Minibinder design against a sugar metabolism transcriptional regulator

The target was a sugar metabolism transcriptional regulator from Pseudomonadota, or possibly one domain of it.

Target sequence: MILSELRDYLKTNQRAALIDLSHRFDADPDALRGMLDKWVAKGKVEKLPQGSPCGGGCCKCDPATTEIYEWVG

Starting binder sequence: SIEELLKRLYEIEERNLNVVVWEKGDLVYIQIELDDESFAEIVFDKKRRDVDIKSKEGVIKSNKEELLEELLKRLEGKSDKEISEIIKEFIKNN

Structure prediction before any mutation:
């Protein structure tokens, strides 16, 4: 179940970039974005402003890879 | 028809915060957050007309799209809480 796995991953890591989620779950970024945005509307997840750091390490993320979601619910 | 089923699914999703619907190729995924924070997942294959329903409560596998139609009829017009109860009972009874 991808939605349950996605929830567990975000709860554990607190934040994840959309591109990393796409690679981890072998899923199209557009499909994942749709799922995550529904959780944002439902108050379970927060979409961080584009351009946020990739988790505090040295990261060369282009703008498309800086869509970051955070577990809040 | 399948198009009518999808329209009804998306209307339920739009009206209910605990329901998420998306499509990938021939598959339609419907995931419902239950009141115990677990999920029920329904996978409908549009070509094979197969329905798989999975949750903590049990698993239903069917080669009948009518199972999904029957479930949708029960879900229309229901609150998030009622949907959770209907899904749990449906899995237990099937």
């Amino acid at each position: 179940m991808i939605l349950s796995e996605l929830r567990d991953y975000l709860k554990t890591n607190q934040r994840a970039a959309l591109i990393d989620l796409s690679h981890r779950f072998d899923a199209d970024p557009d499909a994942l974005r749709g799922m995550l945005d529904k959780w944002v509307a439902k108050g379970k997840v927060e979409k961080l402003p584009q351009g946020s750091p990739c988790g505090g390490g040295c990261c060369k993320c282009d703008p498309a890879t800086t869509e970051i979601y955070e577990w809040v619910g | 028809s399948i198009e009518e089923l999808l329209k009804r699914l998306y209307e339920i999703e739009e009206r209910n915060l605990n329901v998420v619907v998306w499509e990938k190729g021939d598959l339609v995924y419907i995931q419902i957050e239950l009141d115990d924070e677990s999920f029920a997942e329904i996978v409908f294959d549009k070509k094979r007309r197969d329905v798989d329903i999975k949750s903590k409560e049990g698993v239903i596998k069917s080669n009948k799209e009518e199972l999904l139609e029957e479930l949708l009829k029960r879900l229309e017009g229901k609150s998030d809480k009622e949907i959770s109860e209907i899904i749990k009972e449906f899995i237990k009874n099937n």

Every structure and every effect on binding described here came from computation, not from experiment.

1. With Leu17Glu and Val19Leu, the binder was predicted to bind the target much more tightly. The starting design had no reliable docking position, whereas this mutant did. Leu19, in the binder's first strand, made a backbone hydrogen bond to target Lys42, while Glu17, in the preceding loop, only grazed target Trp39, Lys42 and Lys44. An acid near these lysines may have helped, but neither swap was tested alone. This mutant became the parent sequence.

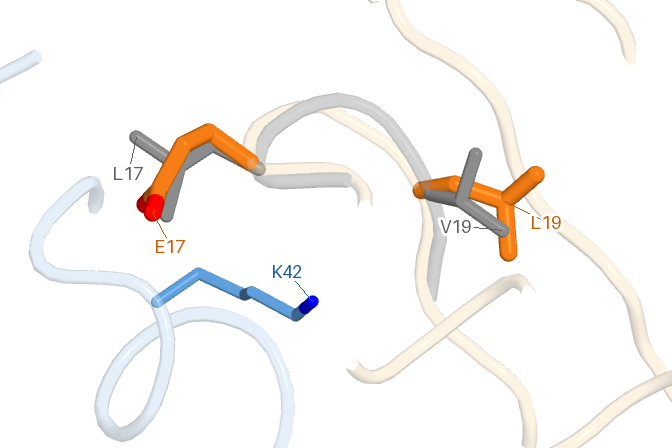
Leu17Glu and Val19Leu near target Lys42, with old side chains in gray, new ones in orange and target residues in blue. Each close-up shows one of several predicted models, with close polar atoms joined by dashes; the text counts only contacts that most of the models share.

2. For the Gln31Tyr and Phe39Glu mutant, the prediction was weaker binding. On the binder's second strand, Tyr31 still lay against target Leu3 and Trp39 but lacked the glutamine's hydrogen bond to Trp39 and its contact with Met35. On the third strand, Glu39 gained a hydrogen bond to target Ser4 and a salt bridge with Arg7, but gave up the phenylalanine's packing against Leu3, Arg7, Trp39 and Trp71. The new polar bonds apparently did not cover the combined losses, and the parent sequence was kept.

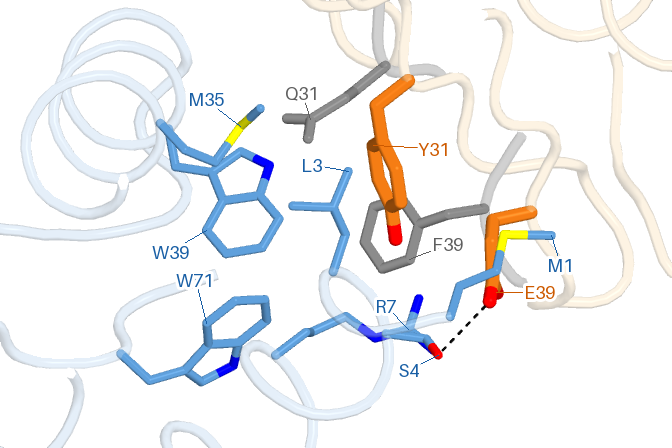
Gln31Tyr and Phe39Glu with target Leu3, Ser4, Arg7, Met35, Trp39 and Trp71.

3. Incorporating Glu13Gln sharply reduced predicted affinity. Glu13, in the binder's first helix, had formed a salt bridge with target Lys38 and a backbone hydrogen bond to Lys42, and the mutant could not be docked reliably. Glutamine is nearly the same size as glutamate but neutral, so the loss of charge was the likely cause. The swap was dropped.

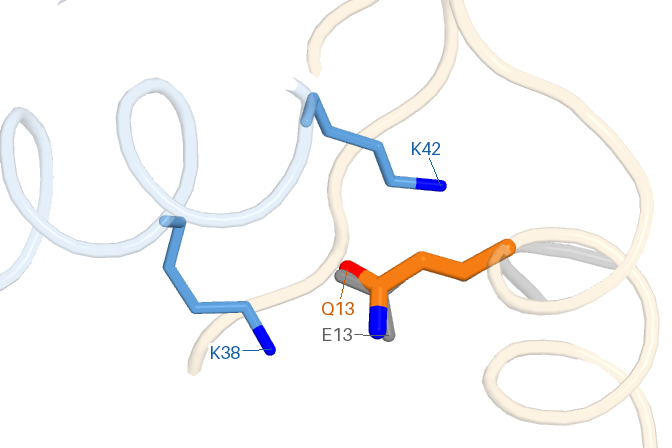
Glu13Gln beside target Lys38 and Lys42.

4. The binder carrying Phe39Gln outperformed the parent sequence in modelled binding. Phe39 had packed against target Met1, Leu3, Ser4, Arg7, Trp39 and Trp71. Gln39 kept the packing against Ser4 and Arg7 and added a hydrogen bond to Asp8. Binder Tyr29 also settled against target Ile2 and Leu3, although some contacts elsewhere lapsed, including binder Glu37's backbone hydrogen bond to Arg7. A neutral amide can both donate and accept hydrogen bonds, which probably suited this polar face of the target helix better than a ring did. The mutant became the parent sequence.

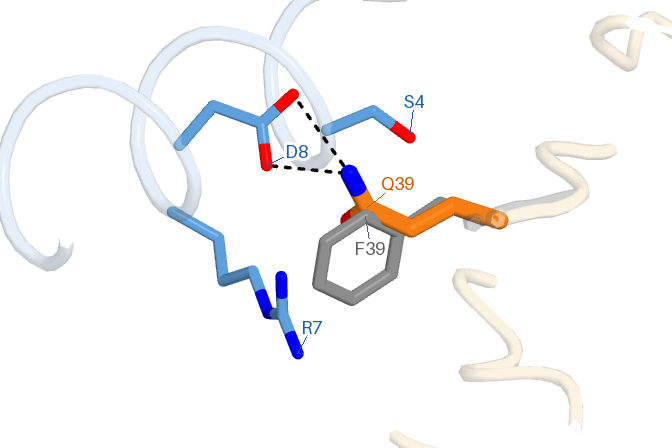
Phe39Gln with target Ser4, Arg7 and Asp8.

5. With Glu3Lys and Leu9Ile, the binder appeared in the model to bind more tightly. Both positions lay in its first helix, and neither touched the target consistently before or after. Elsewhere, binder Gln31 gained packing against target Trp39, Glu33 traded packing against Arg7 for Trp71, and Glu37 recovered its backbone bond to Arg7, while Val20 and Trp22 lost some contact. Any benefit was presumably indirect, and the contacts did not explain it. Both swaps were carried into the parent sequence.

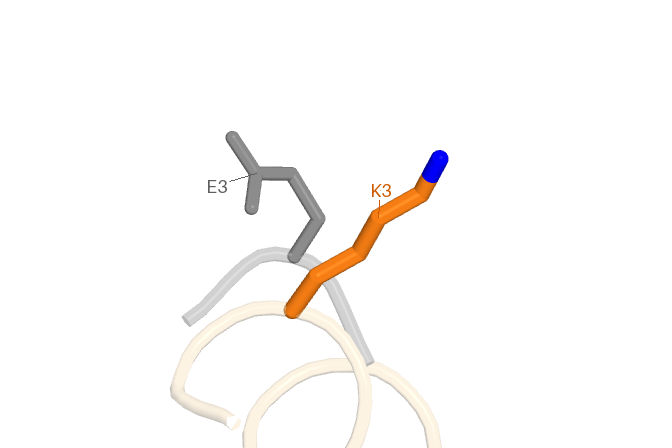
Glu3Lys, with no target residue close enough to be drawn.

6. For the Glu37Arg and Lys54Tyr mutant, the prediction was far weaker binding. Glu37, on the binder's third strand, had made its backbone bond to target Arg7, and Lys54, on the fourth, had rested against target Met1. No dependable complex emerged after the swaps. An arginine near target Arg7 and Lys11 could have been repelled, though the tyrosine's share was unknown. Neither swap was kept.

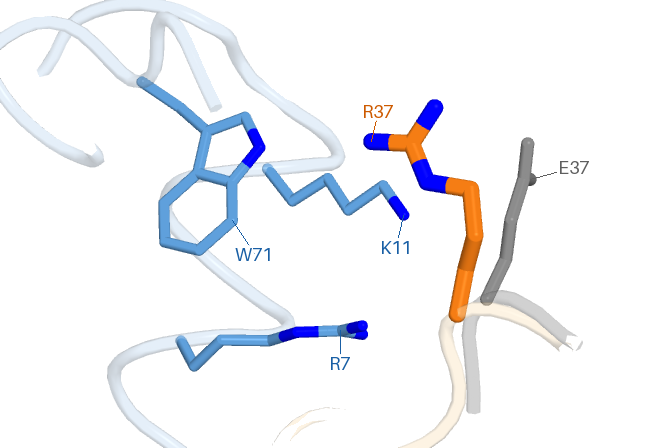
Glu37Arg near target Arg7, Lys11 and Trp71.

7. Incorporating Glu37Gln greatly lowered predicted affinity. The mutant had no reliable docking position, even though Glu37's only steady contact had been a backbone hydrogen bond, which glutamine could also make. That contact therefore did not explain the result. The acid may have supplied a longer-range attraction to target Arg7 and Lys11. The parent sequence stayed as it was.

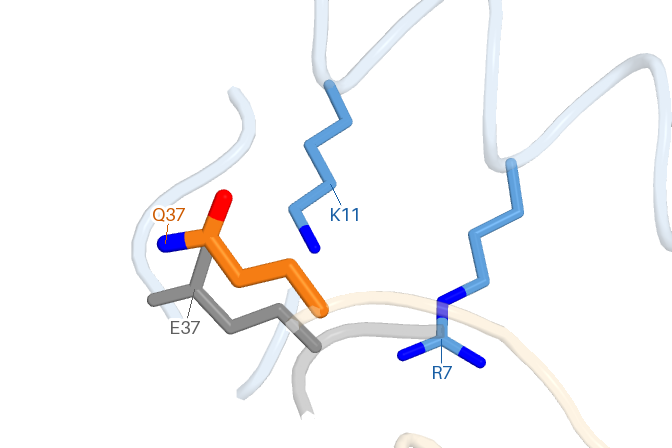
Glu37Gln near target Arg7 and Lys11.

8. The binder carrying Val20Tyr and Trp22Asn fell far short of the parent sequence in modelled binding. On its first strand, Val20 had packed against target Lys38 and Trp39, and Trp22 against Ala31 and Met35, all along one helix. The mutant could not be placed with confidence. Tyrosine may have crowded the valine's site, and asparagine offered little of the tryptophan's nonpolar surface, so either could have been responsible. Both were discarded.

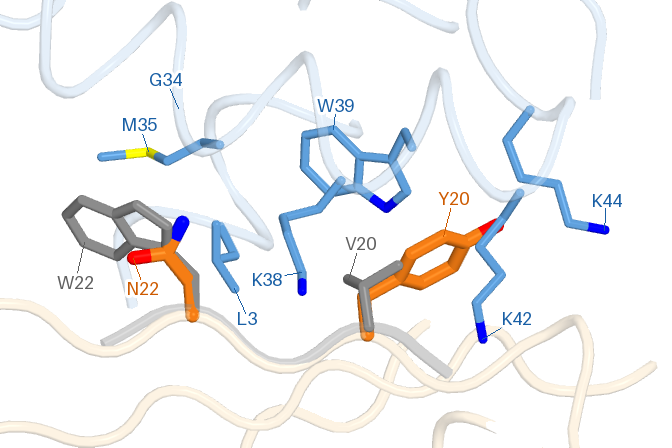
Val20Tyr and Trp22Asn with target Met35, Lys38, Trp39 and their neighbors.

9. With Trp22Ile and Ser38Gln, the binder was predicted to bind much less tightly. Ser38, on the third strand, had only brushed target Arg7, while Trp22 had covered target Ala31 and Met35. Again no reliable complex formed. Isoleucine is hydrophobic but lacks a broad, flat ring, which suggested that shape mattered at position 22, although the second swap left this uncertain. The parent sequence was retained.

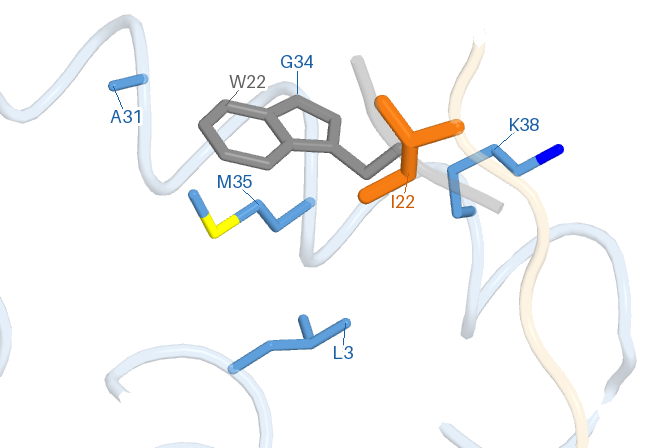
Trp22Ile with target Leu3, Ala31, Gly34, Met35 and Lys38.

10. For the Glu37Tyr and Gln39Ile mutant, the prediction was a large drop in binding. Tyr37 preserved the backbone bond to target Arg7 but carried no charge. Ile39 packed against target Met1, Leu3, Ser4 and Arg7, but could not replace the glutamine's hydrogen bonds to Asp8 and the Ser4 backbone. Binder Tyr29 also left target Ile2 and Leu3. The lost charge, the lost hydrogen bonds or both may have outweighed the added packing, and the swaps were dropped.

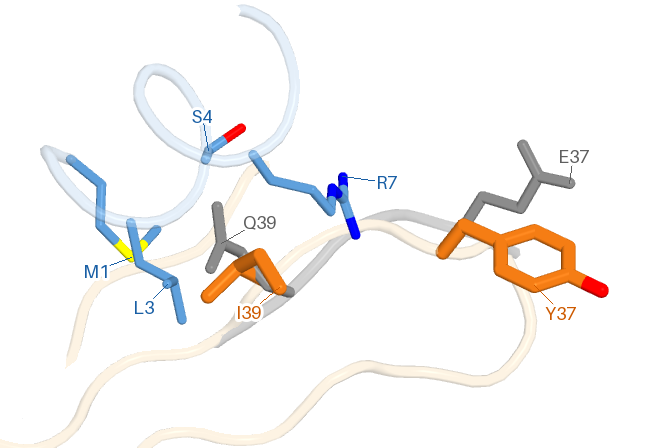
Glu37Tyr and Gln39Ile with target Met1, Leu3, Ser4 and Arg7.

11. Incorporating Ser38Gln and Gln39Trp cut predicted affinity steeply. Gln38 made no lasting contact with the target. Trp39 of the binder spread over target Leu3, Ser4, Arg7, Trp39 and Trp71, much as phenylalanine once had, without the glutamine's hydrogen bonds. The binder shifted, and its Tyr29 lost target Ile2 and Leu3. The bulky ring may have displaced it, though the effect of Gln38 could not be separated. Neither swap was carried forward.

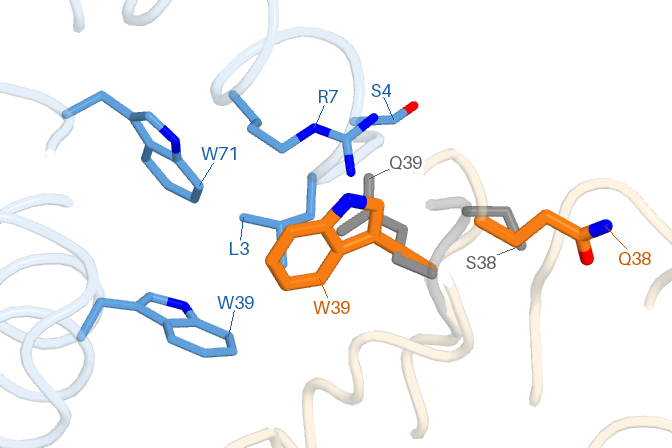
Ser38Gln and Gln39Trp with target Leu3, Ser4, Arg7, Trp39 and Trp71.

12. The binder carrying Glu33Asp and Gln39Ser underperformed the parent sequence in modelled binding. Asp33, on the second strand, kept the salt bridge with target Arg7 but no longer packed against Trp71. Ser39 hydrogen-bonded to target Ser4 but lost the bond to Asp8 and the packing against Ser4 and Arg7. Both swaps shortened a side chain while keeping it polar, so reach seemed to matter at one position or both. The parent sequence was unchanged.

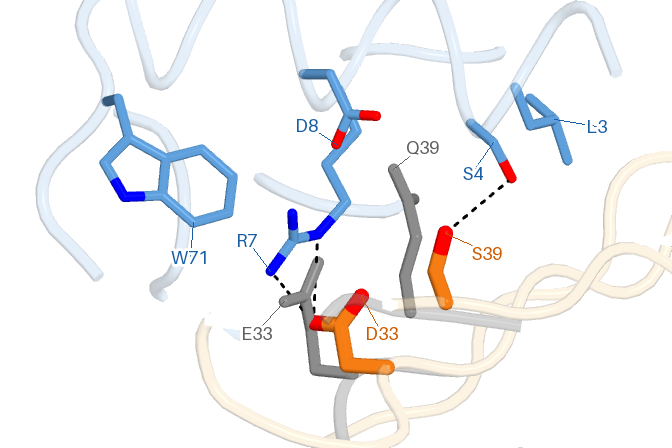
Glu33Asp and Gln39Ser with target Ser4, Arg7, Asp8 and Trp71.

13. With Asn18Leu, the binder was predicted to bind far less tightly. Asn18, in the loop before the first strand, had hydrogen-bonded to target Lys44, and without it the binder found no dependable position. Leucine is similar in size but its side chain cannot form hydrogen bonds, so the amide probably mattered, whether for holding the lysine or for shaping the loop. The swap was rejected.

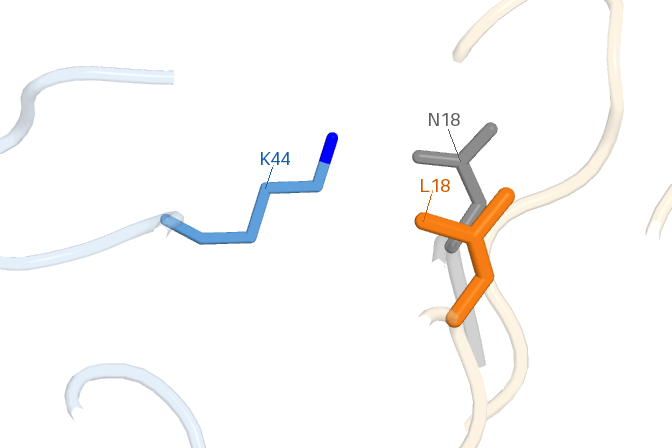
Asn18Leu beside target Lys44.

14. For the Glu13Leu and Trp22Pro mutant, the prediction was much weaker binding. The swaps removed both the acid that paired with target Lys38 and the ring that lay on Ala31 and Met35, and docking became unreliable. Proline also tends to disrupt a strand, although mutant 3 suggested that losing the charge could have been enough. Neither swap was kept.

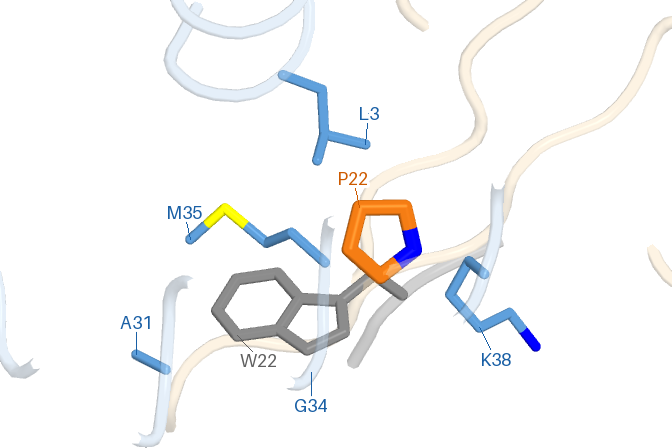
Trp22Pro with target Leu3, Ala31, Gly34, Met35 and Lys38.

15. Incorporating Glu41Ile and Val43Ser, both on the third strand, strongly reduced predicted affinity. Glu41 had packed against target Met1, Leu3 and Ser4 and hydrogen-bonded to Ser4 and to the backbone of Leu3 and Ser4. Ile41 kept only the Met1 contact, and Ser43 scarcely reached Met1, where valine had packed. The first turn of a helix exposes backbone NH groups that a carboxylate can cap, so losing that cap was a plausible cause, though it was not tested alone. The parent sequence was retained.

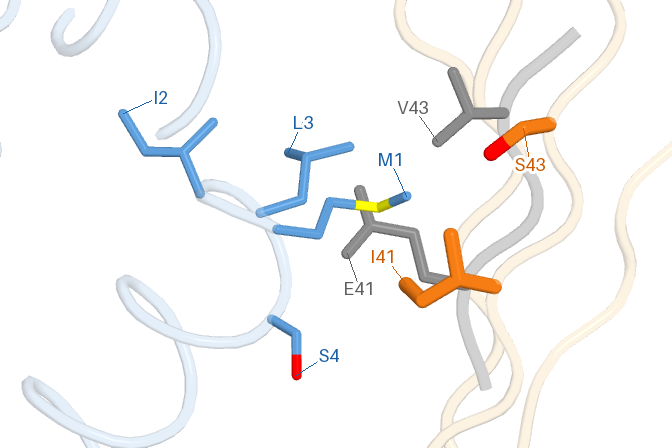
Glu41Ile and Val43Ser with target Met1, Ile2, Leu3 and Ser4.

16. The binder carrying Glu13Gln, now on the updated parent sequence, fell well below that parent in modelled binding. As in mutant 3, removing the acid that bridged to target Lys38 left no trustworthy complex. The swaps adopted in between had apparently not relieved the dependence on this charge, and Glu13 was kept.

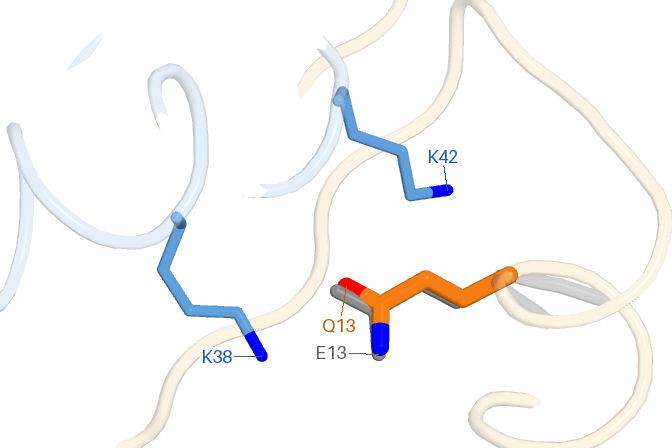
Glu13Gln beside target Lys38 and Lys42.

The best design overall was mutant 5, which carried Glu3Lys, Leu9Ile, Leu17Glu, Val19Leu and Phe39Gln. It had a confidently modelled interface and was predicted to bind far better than the starting design.

Final binder sequence: SIKELLKRIYEIEERNENLVVWEKGDLVYIQIELDDESQAEIVFDKKRRDVDIKSKEGVIKSNKEELLEELLKRLEGKSDKEISEIIKEFIKNN

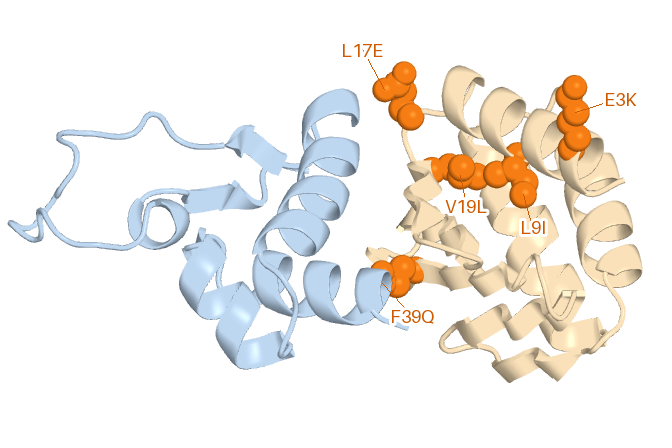
The final complex, with the target in pale blue, the binder in pale orange and the side chains that differ from the start as orange spheres.

Along the target's lysine-rich stretch, the predictions favored an acid at binder position 13 for Lys38 and an amide at 18 for Lys44, each supported by a single swap. Backbone hydrogen bonds from binder Asn16, Leu19 and Val21 to target Lys42 and Lys38 accompanied them. Compact Val20 and aromatic Trp22 covered the nonpolar parts of that helix, though these were only ever changed in double mutants.

Around the target's first helix, single swaps favored glutamine over phenylalanine at binder position 39, facing Ser4 and Asp8, and glutamate over glutamine at 37, near Arg7. Paired swaps pointed less firmly to Glu41 capping the helix, Glu33 reaching Arg7 and Trp71, Gln31 bonding to Trp39, and Val43 and Lys54 resting on Met1. Binder Tyr29 covered target Ile2 and Leu3 but was never varied.

Overall, the predictions favored acids near the target's basic residues and polar side chains long enough to reach their partners. They argued against neutralizing those acids, shrinking binder Trp22, or trading hydrogen bonds at binder positions 18, 39 and 41 for hydrophobic bulk.